A tryptophan sits just ahead of the active-site cysteines of thioredoxin H2-1 from rice (Oryza sativa subsp. japonica), and it is the landmark of the site considered here.

The target sequence: MGGAFSTSKPKPAAGEEGGESAVVAVHSKAKWDELWDAHKNTTKLVVIDFSASWCGPCKMMEPVFKEMAGRFTDVAFLKVDVDELAEVARTWRVEAMPTFVLARGGEEVGRIVGADKDELEKTINTLRSSSSSTATTT

The starting design, a 68-residue minibinder: MTVIIYIIVTDERGKMVGIKMILPNAGRPSYGEIRRLAQKEAERYLRMPLSEREIRGMELEIIYIPDQ

Predicted starting complex, target first:
Amino acid sequence: MGGAFSTSKPKPAAGEEGGESAVVAVHSKAKWDELWDAHKNTTKLVVIDFSASWCGPCKMMEPVFKEMAGRFTDVAFLKVDVDELAEVARTWRVEAMPTFVLARGGEEVGRIVGADKDELEKTINTLRSSSSSTATTT
Amino acid sequence: MTVIIYIIVTDERGKMVGIKMILPNAGRPSYGEIRRLAQKEAERYLRMPLSEREIRGMELEIIYIPDQ
Repeated sequence: MGGAFSTSKPKPAAGEEGGESAVVAVHSKAKWDELWDAHKNTTKLVVIDFSASWCGPCKMMEPVFKEMAGRFTDVAFLKVDVDELAEVARTWRVEAMPTFVLARGGEEVGRIVGADKDELEKTINTLRSSSSSTATTT
Repeated sequence: MTVIIYIIVTDERGKMVGIKMILPNAGRPSYGEIRRLAQKEAERYLRMPLSEREIRGMELEIIYIPDQ
């Protein structure tokens, strides 16, 4: 009868699956231009998270955005830090954080200002559904 | 002195937004002066007046960058 009971709770597993992130973080203007050019010539919905490292609400939304990217695989998810890419943020007239811009074909089709996961999810579902009117069975 | 203010506003529905304000060449503004400026900046970007409750709930993080 040996066994120590001082075994503690299991280590916190960060829900990281290694390389699972479908969110593309954009760190340069050149990369932004490349990705934007690629997406504006398709019918795929793109969602851009304009956020900042100082922004608590943005940090709260980060796991939400990752989860949505893994679930809505027919949608592109980009993340832009507004302090790192200030010119890109200015071009999109981002004035408060987080701002989620939804675009298709190079044009803005929606925008959510603030940390509102229900509004973001509802908006993504609405916009992805209207472009994907293929009859899908129950 | 440069003062950087990070402004967090929570609306009546509980939605939170962050706004960055920079005061270059600031003297020594009082906390009350900073709050008044932050309210105006938030109202400018949100394009709507803040309610009294939203003003009271407005959170600030103030960073002072001293001149060299």

All structures and binding effects described here are predictions, and none comes from a measurement.

The binder's second strand lies along the target, with backbone hydrogen bonds from binder M16 to target A115 and from binder G18 to target M97. Binder Y6 and K20 rest against the tryptophan, target W54. Each trial mutates the parent, meaning the best design so far.

## Trial 1: V17->N

V17->N is predicted to reduce binding relative to the parent. On the second strand, binder V17 packs against target V113, whereas asparagine only grazes that residue and others nearby. A polar amide probably suits this nonpolar contact poorly. The parent stays.

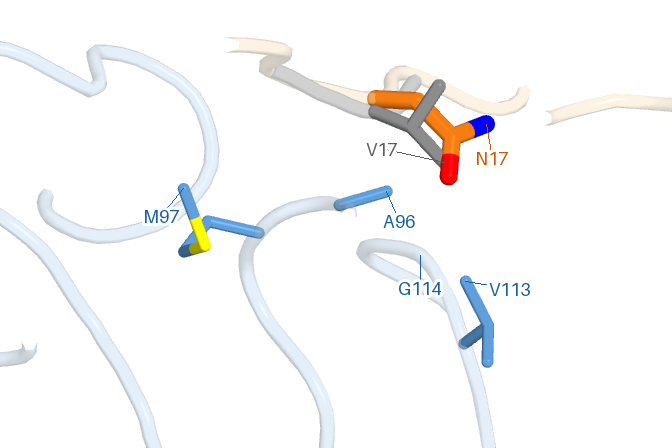
V17->N, with the old side chain gray, the new one orange, and target A96, M97, V113 and G114 blue. Each close-up shows one of several predicted models, with close polar atoms joined by dashes; the description keeps to bonds found in a majority of the models.

## Trial 2: V17->Y + R44->M

V17->Y + R44->M greatly improves predicted affinity. The tyrosine keeps the contact with target V113 and extends it to G114, where the absence of a side chain can let a ring approach the backbone. Binder position 44, in the first helix, has no steady target contact before or after. Tyrosine is thus the likelier contributor, though the pair does not isolate it. Both mutations carry forward.

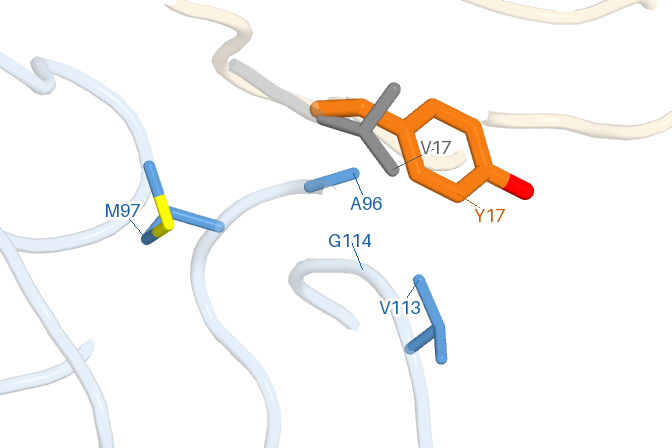
V17->Y beside target A96, M97, V113 and G114.

## Trial 3: Y17->L + G18->Y

Versus the parent, Y17->L + G18->Y is expected to bind far worse. The variant cannot be placed reliably on the target, so its contacts are unknown. It removes the ring that covers target V113 and G114 and adds bulk where the binder backbone bonds to target M97; either could be responsible. Neither mutation is kept.

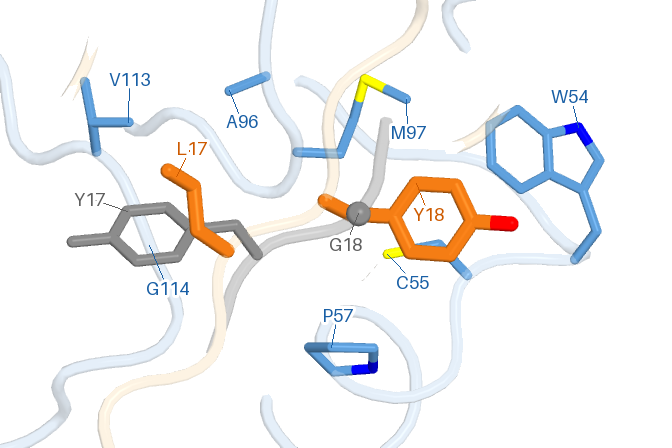
Y17->L + G18->Y with target W54, C55, P57, M97, V113 and G114.

## Trial 4: M16->W + I19->L

What M16->W + I19->L does to predicted binding is reduce it sharply. Both sit on the second strand. Binder W16 keeps the backbone bond to target A115 and the contact with P57, but loses M60. Leucine meets target A96 as isoleucine does, and binder Y45 gains contacts with target A96 and V113. New contacts need not mean a better fit, and the loss cannot be assigned to one mutation here. The parent stands.

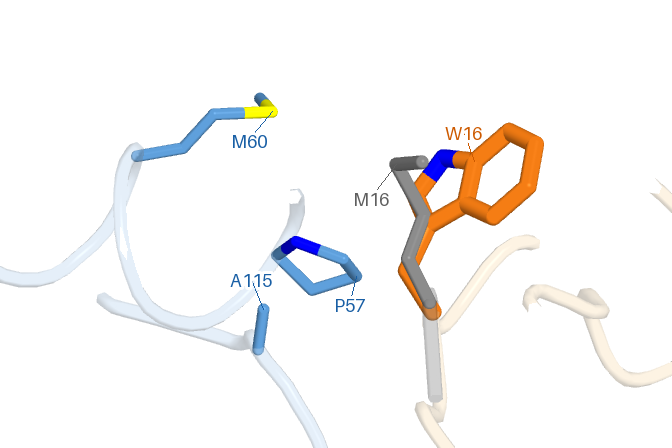
M16->W near target P57, M60 and A115.

## Trial 5: Y6->N + G18->S

Y6->N + G18->S greatly weakens computed affinity. On the first strand, asparagine still touches target W54 and adds a hydrogen bond to its backbone, but gives up the aromatic ring. Serine preserves the backbone bond to target M97 while pressing against C55 and P57. Lost ring packing, crowding at binder position 18, or both may explain the result. The pair is dropped.

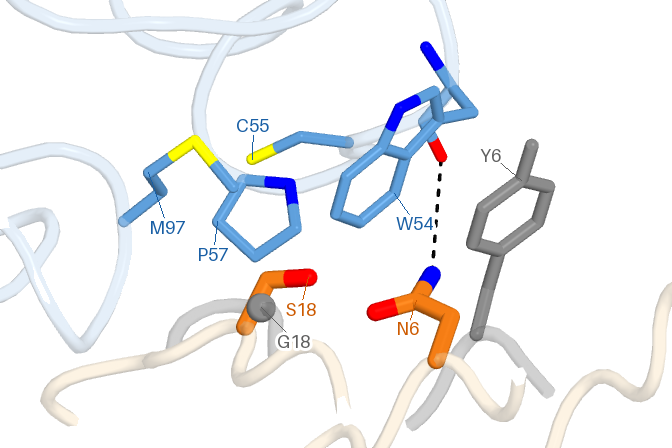
Y6->N + G18->S among target W54, C55, P57 and M97.

## Trial 6: K15->Y

Compared with the parent, K15->Y is predicted to bind far worse. This second-strand lysine hydrogen-bonds to the backbone of target V113, lies against G114 and D116, and forms a salt bridge with E119. Tyrosine retains only the D116 contact. A flexible, positive side chain appears well matched to this acidic corner, and lysine stays.

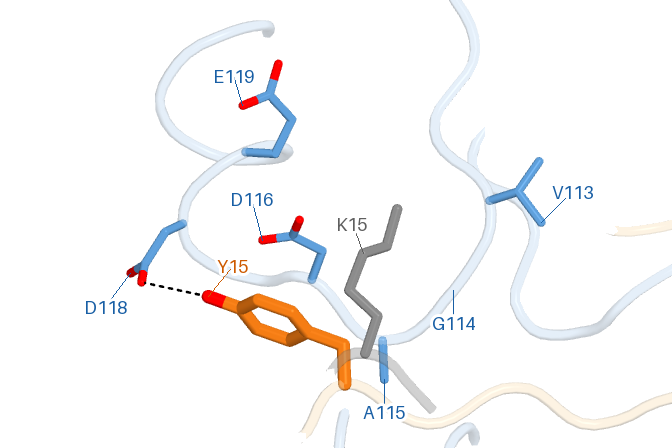
K15->Y with target V113, G114, D116 and E119.

## Trial 7: I8->T + Y45->F

I8->T + Y45->F does essentially nothing to modelled binding. Threonine on the first strand still meets target P57, and phenylalanine in the first helix still meets target E95. Unless the effects cancel, neither the full isoleucine nor the tyrosine hydroxyl seems essential. The parent is unchanged.

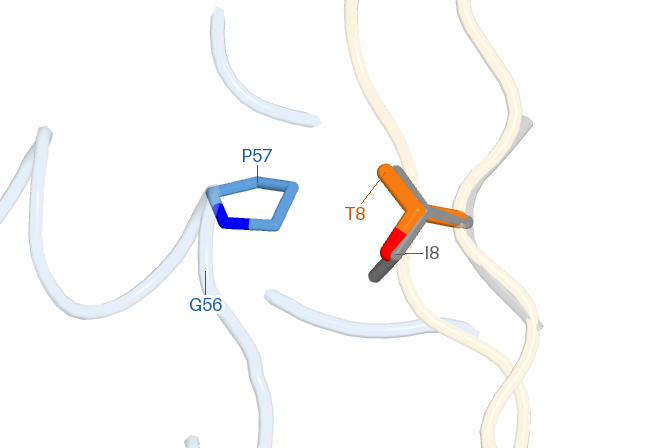
I8->T next to target G56 and P57.

## Trial 8: I63->E

I63->E leaves predicted affinity about where it is. Neither side chain at this third-strand position makes a lasting contact with the target, which plausibly explains why even a new charge matters little. It is not adopted.

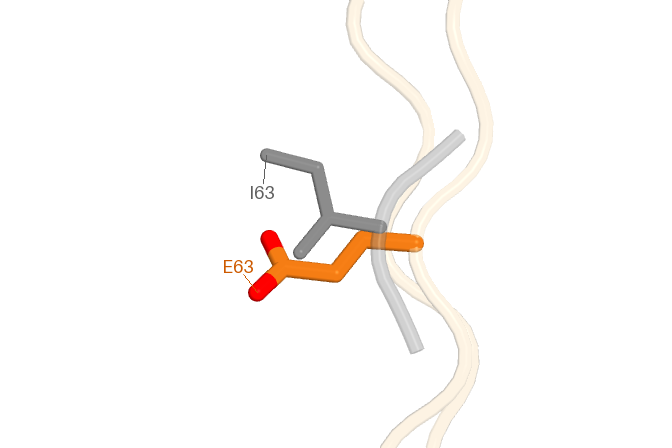
I63->E, with no target residue near enough to draw.

## Trial 9: Y45->A

Versus the parent, Y45->A is expected to bind better. This helix position touches target E95 with either side chain, so the contacts do not explain the gain. One possibility is that the helix settles more comfortably without a bulky ring. The variant becomes the parent.

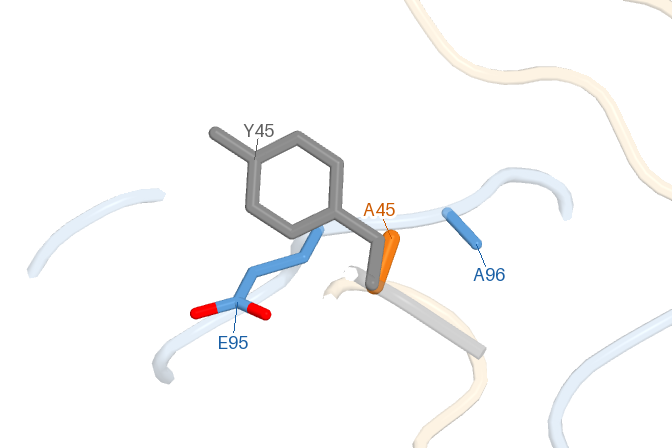
Y45->A beside target E95 and A96.

## Trial 10: R47->K

R47->K has essentially no effect on predicted binding. In a binder loop, R47 forms a salt bridge with target E95 but lies near the like charge of target R93. Lysine keeps the bridge without that close approach, suggesting that the repulsion costs little. Arginine remains.

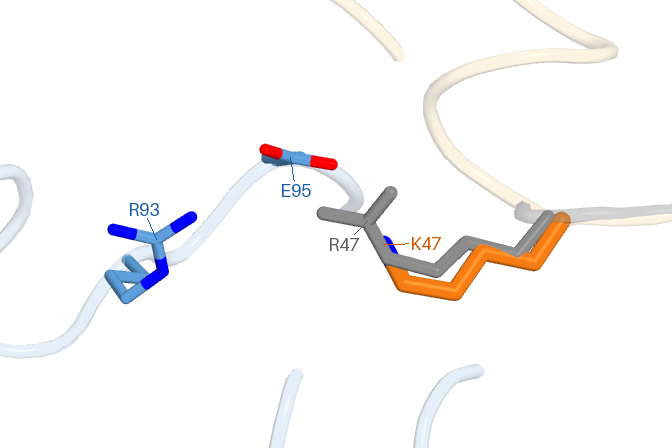
R47->K with target R93 and E95.

## Trial 11: A45->K

A45->K leaves computed affinity much as it is. Like alanine, lysine rests against target E95, and it forms no salt bridge despite the opposite charges. The helix seems to accommodate a long, flexible side chain without profiting from it. Alanine stays.

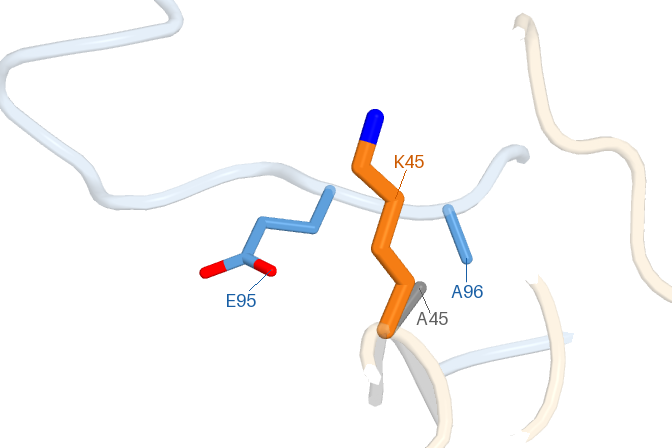
A45->K near target E95 and A96.

## Trial 12: Y17->I + G18->L

Against the parent, Y17->I + G18->L is predicted to bind far worse. Isoleucine still covers target V113 and G114. Leucine keeps the backbone bond to target M97 and presses on W54, C55 and M97. Elsewhere, binder I8 loses target P57, and binder K15 and R47 lose their salt bridges to target E119 and E95. These scattered losses suggest that bulk at position 18 shifts the binder, although Y17->I may contribute. The pair is discarded.

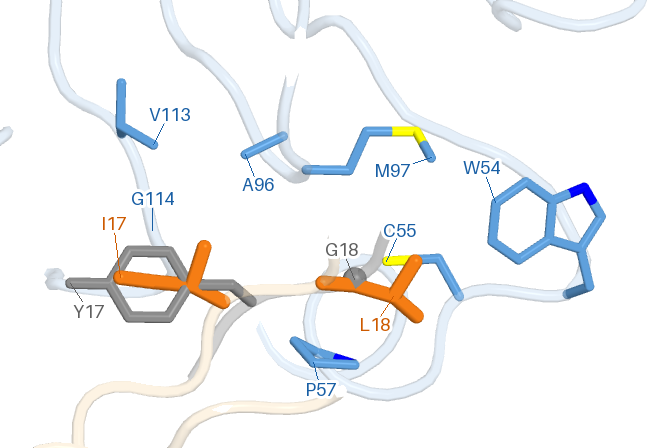
Y17->I + G18->L among target W54, C55, P57, M97, V113 and G114.

## Trial 13: I19->L

I19->L alone reduces modelled binding. Both isomers touch target A96, so the contacts offer no explanation; isoleucine's branching near the backbone may suit the strand better. This mutation could account for part of the larger loss in trial 4. Isoleucine is retained.

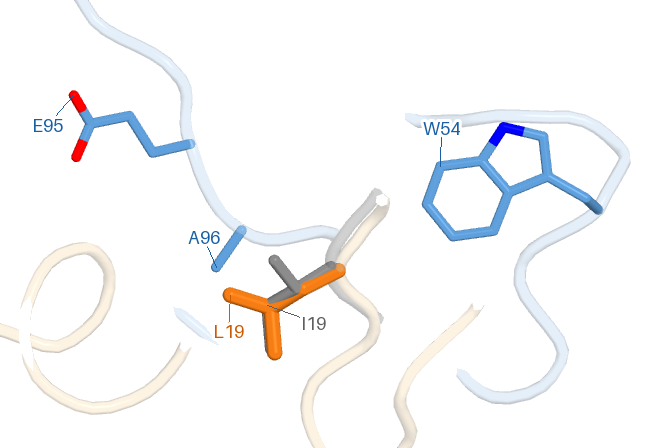
I19->L with target W54, E95 and A96.

## Trial 14: L46->I

L46->I leaves expected affinity essentially unchanged. From the first helix, leucine only brushes target A96 and V113, and isoleucine brushes A96 alone. Such marginal contact probably contributes little either way. The parent stands.

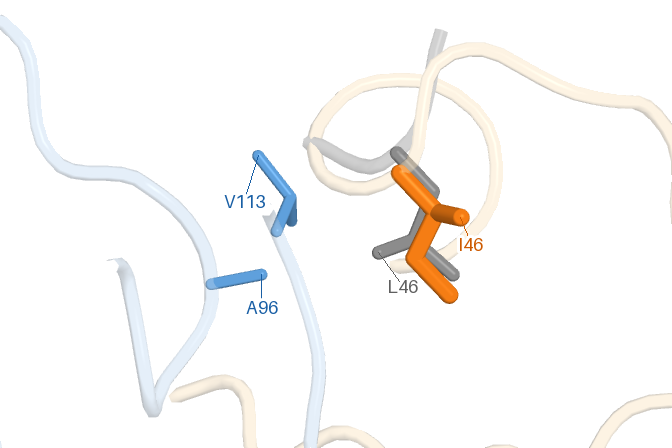
L46->I near target A96 and V113.

## Trial 15: Y17->F

Versus the parent, Y17->F is predicted to bind about equally well. Phenylalanine lies against target V113 and G114 just as tyrosine does, which suggests that the ring does the work and the hydroxyl is dispensable. Tyrosine stays.

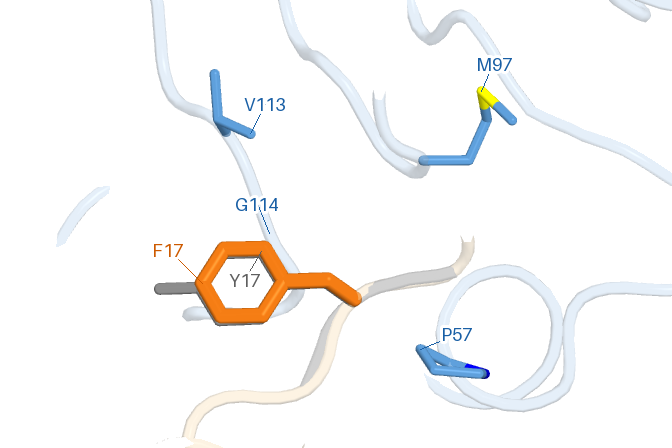
Y17->F beside target P57, M97, V113 and G114.

## Trial 16: A45->N

A45->N makes essentially no difference to computed binding. Asparagine keeps the contact with target E95 and adds a hydrogen bond to its backbone. That bond may only repay the cost of removing water from the polar groups. Alanine remains.

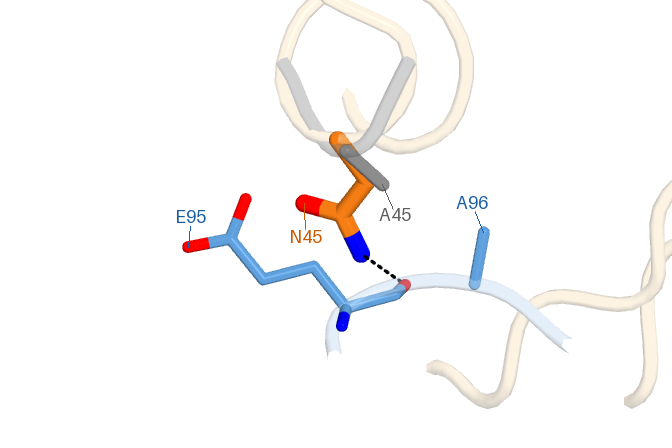
A45->N with target E95 and A96.

## Trial 17: M16->R + Y17->W

M16->R + Y17->W leaves predicted affinity about the same. Arginine holds the backbone bond to target A115 and the P57 contact but loses M60. Tryptophan covers target V113 and G114 and adds a hydrogen bond to the V113 backbone. The mutations may each be neutral or may offset one another, so losing M60 need not explain trial 4. Neither is kept.

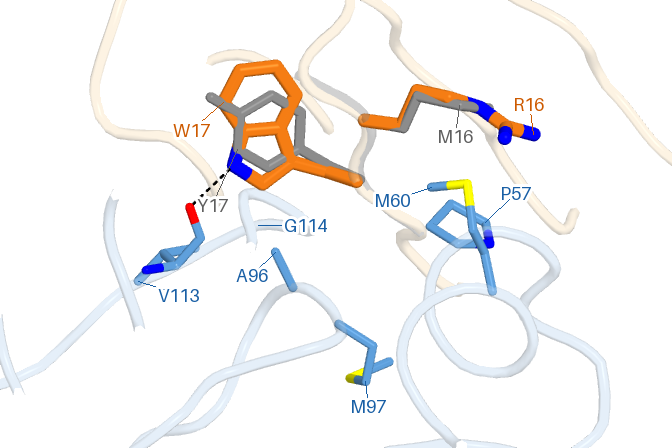
M16->R + Y17->W among target P57, M60, V113 and G114.

## The resulting design

The best design overall comes from trial 9. It carries V17->Y + R44->M + Y45->A, has a confidently modelled interface, and is predicted to bind far better than the start.

Its sequence: MTVIIYIIVTDERGKMYGIKMILPNAGRPSYGEIRRLAQKEAEMALRMPLSEREIRGMELEIIYIPDQ

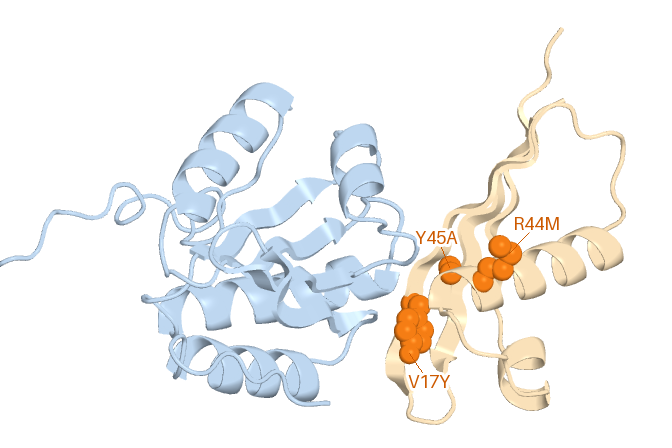
The final complex, with the target pale blue, the binder pale orange and side chains that differ from the start as orange spheres.

## What the target wants

The predictions favor a binder strand spanning positions 15 to 20, with backbone bonds to target M97 and A115. Along it, they favor lysine at 15 facing target D116 and E119, an aromatic ring at 17 over target V113 and G114, and isoleucine at 19 against target A96. Glycine is the safest choice at 18: every replacement comes with a large predicted loss, though always alongside another mutation.

Around this core, binder Y6 and K20 meet target W54, I8 and M16 meet target P57, and R13 pairs with target D116, although no trial isolates their contributions. Near target E95, arginine or lysine serves at binder position 47, while alanine, lysine and asparagine do similarly well at 45.

The predictions argue against an aromatic ring at binder position 45, tyrosine at 15, asparagine at 17 and leucine at 19, and suggest caution with tryptophan at 16 or any side chain at 18.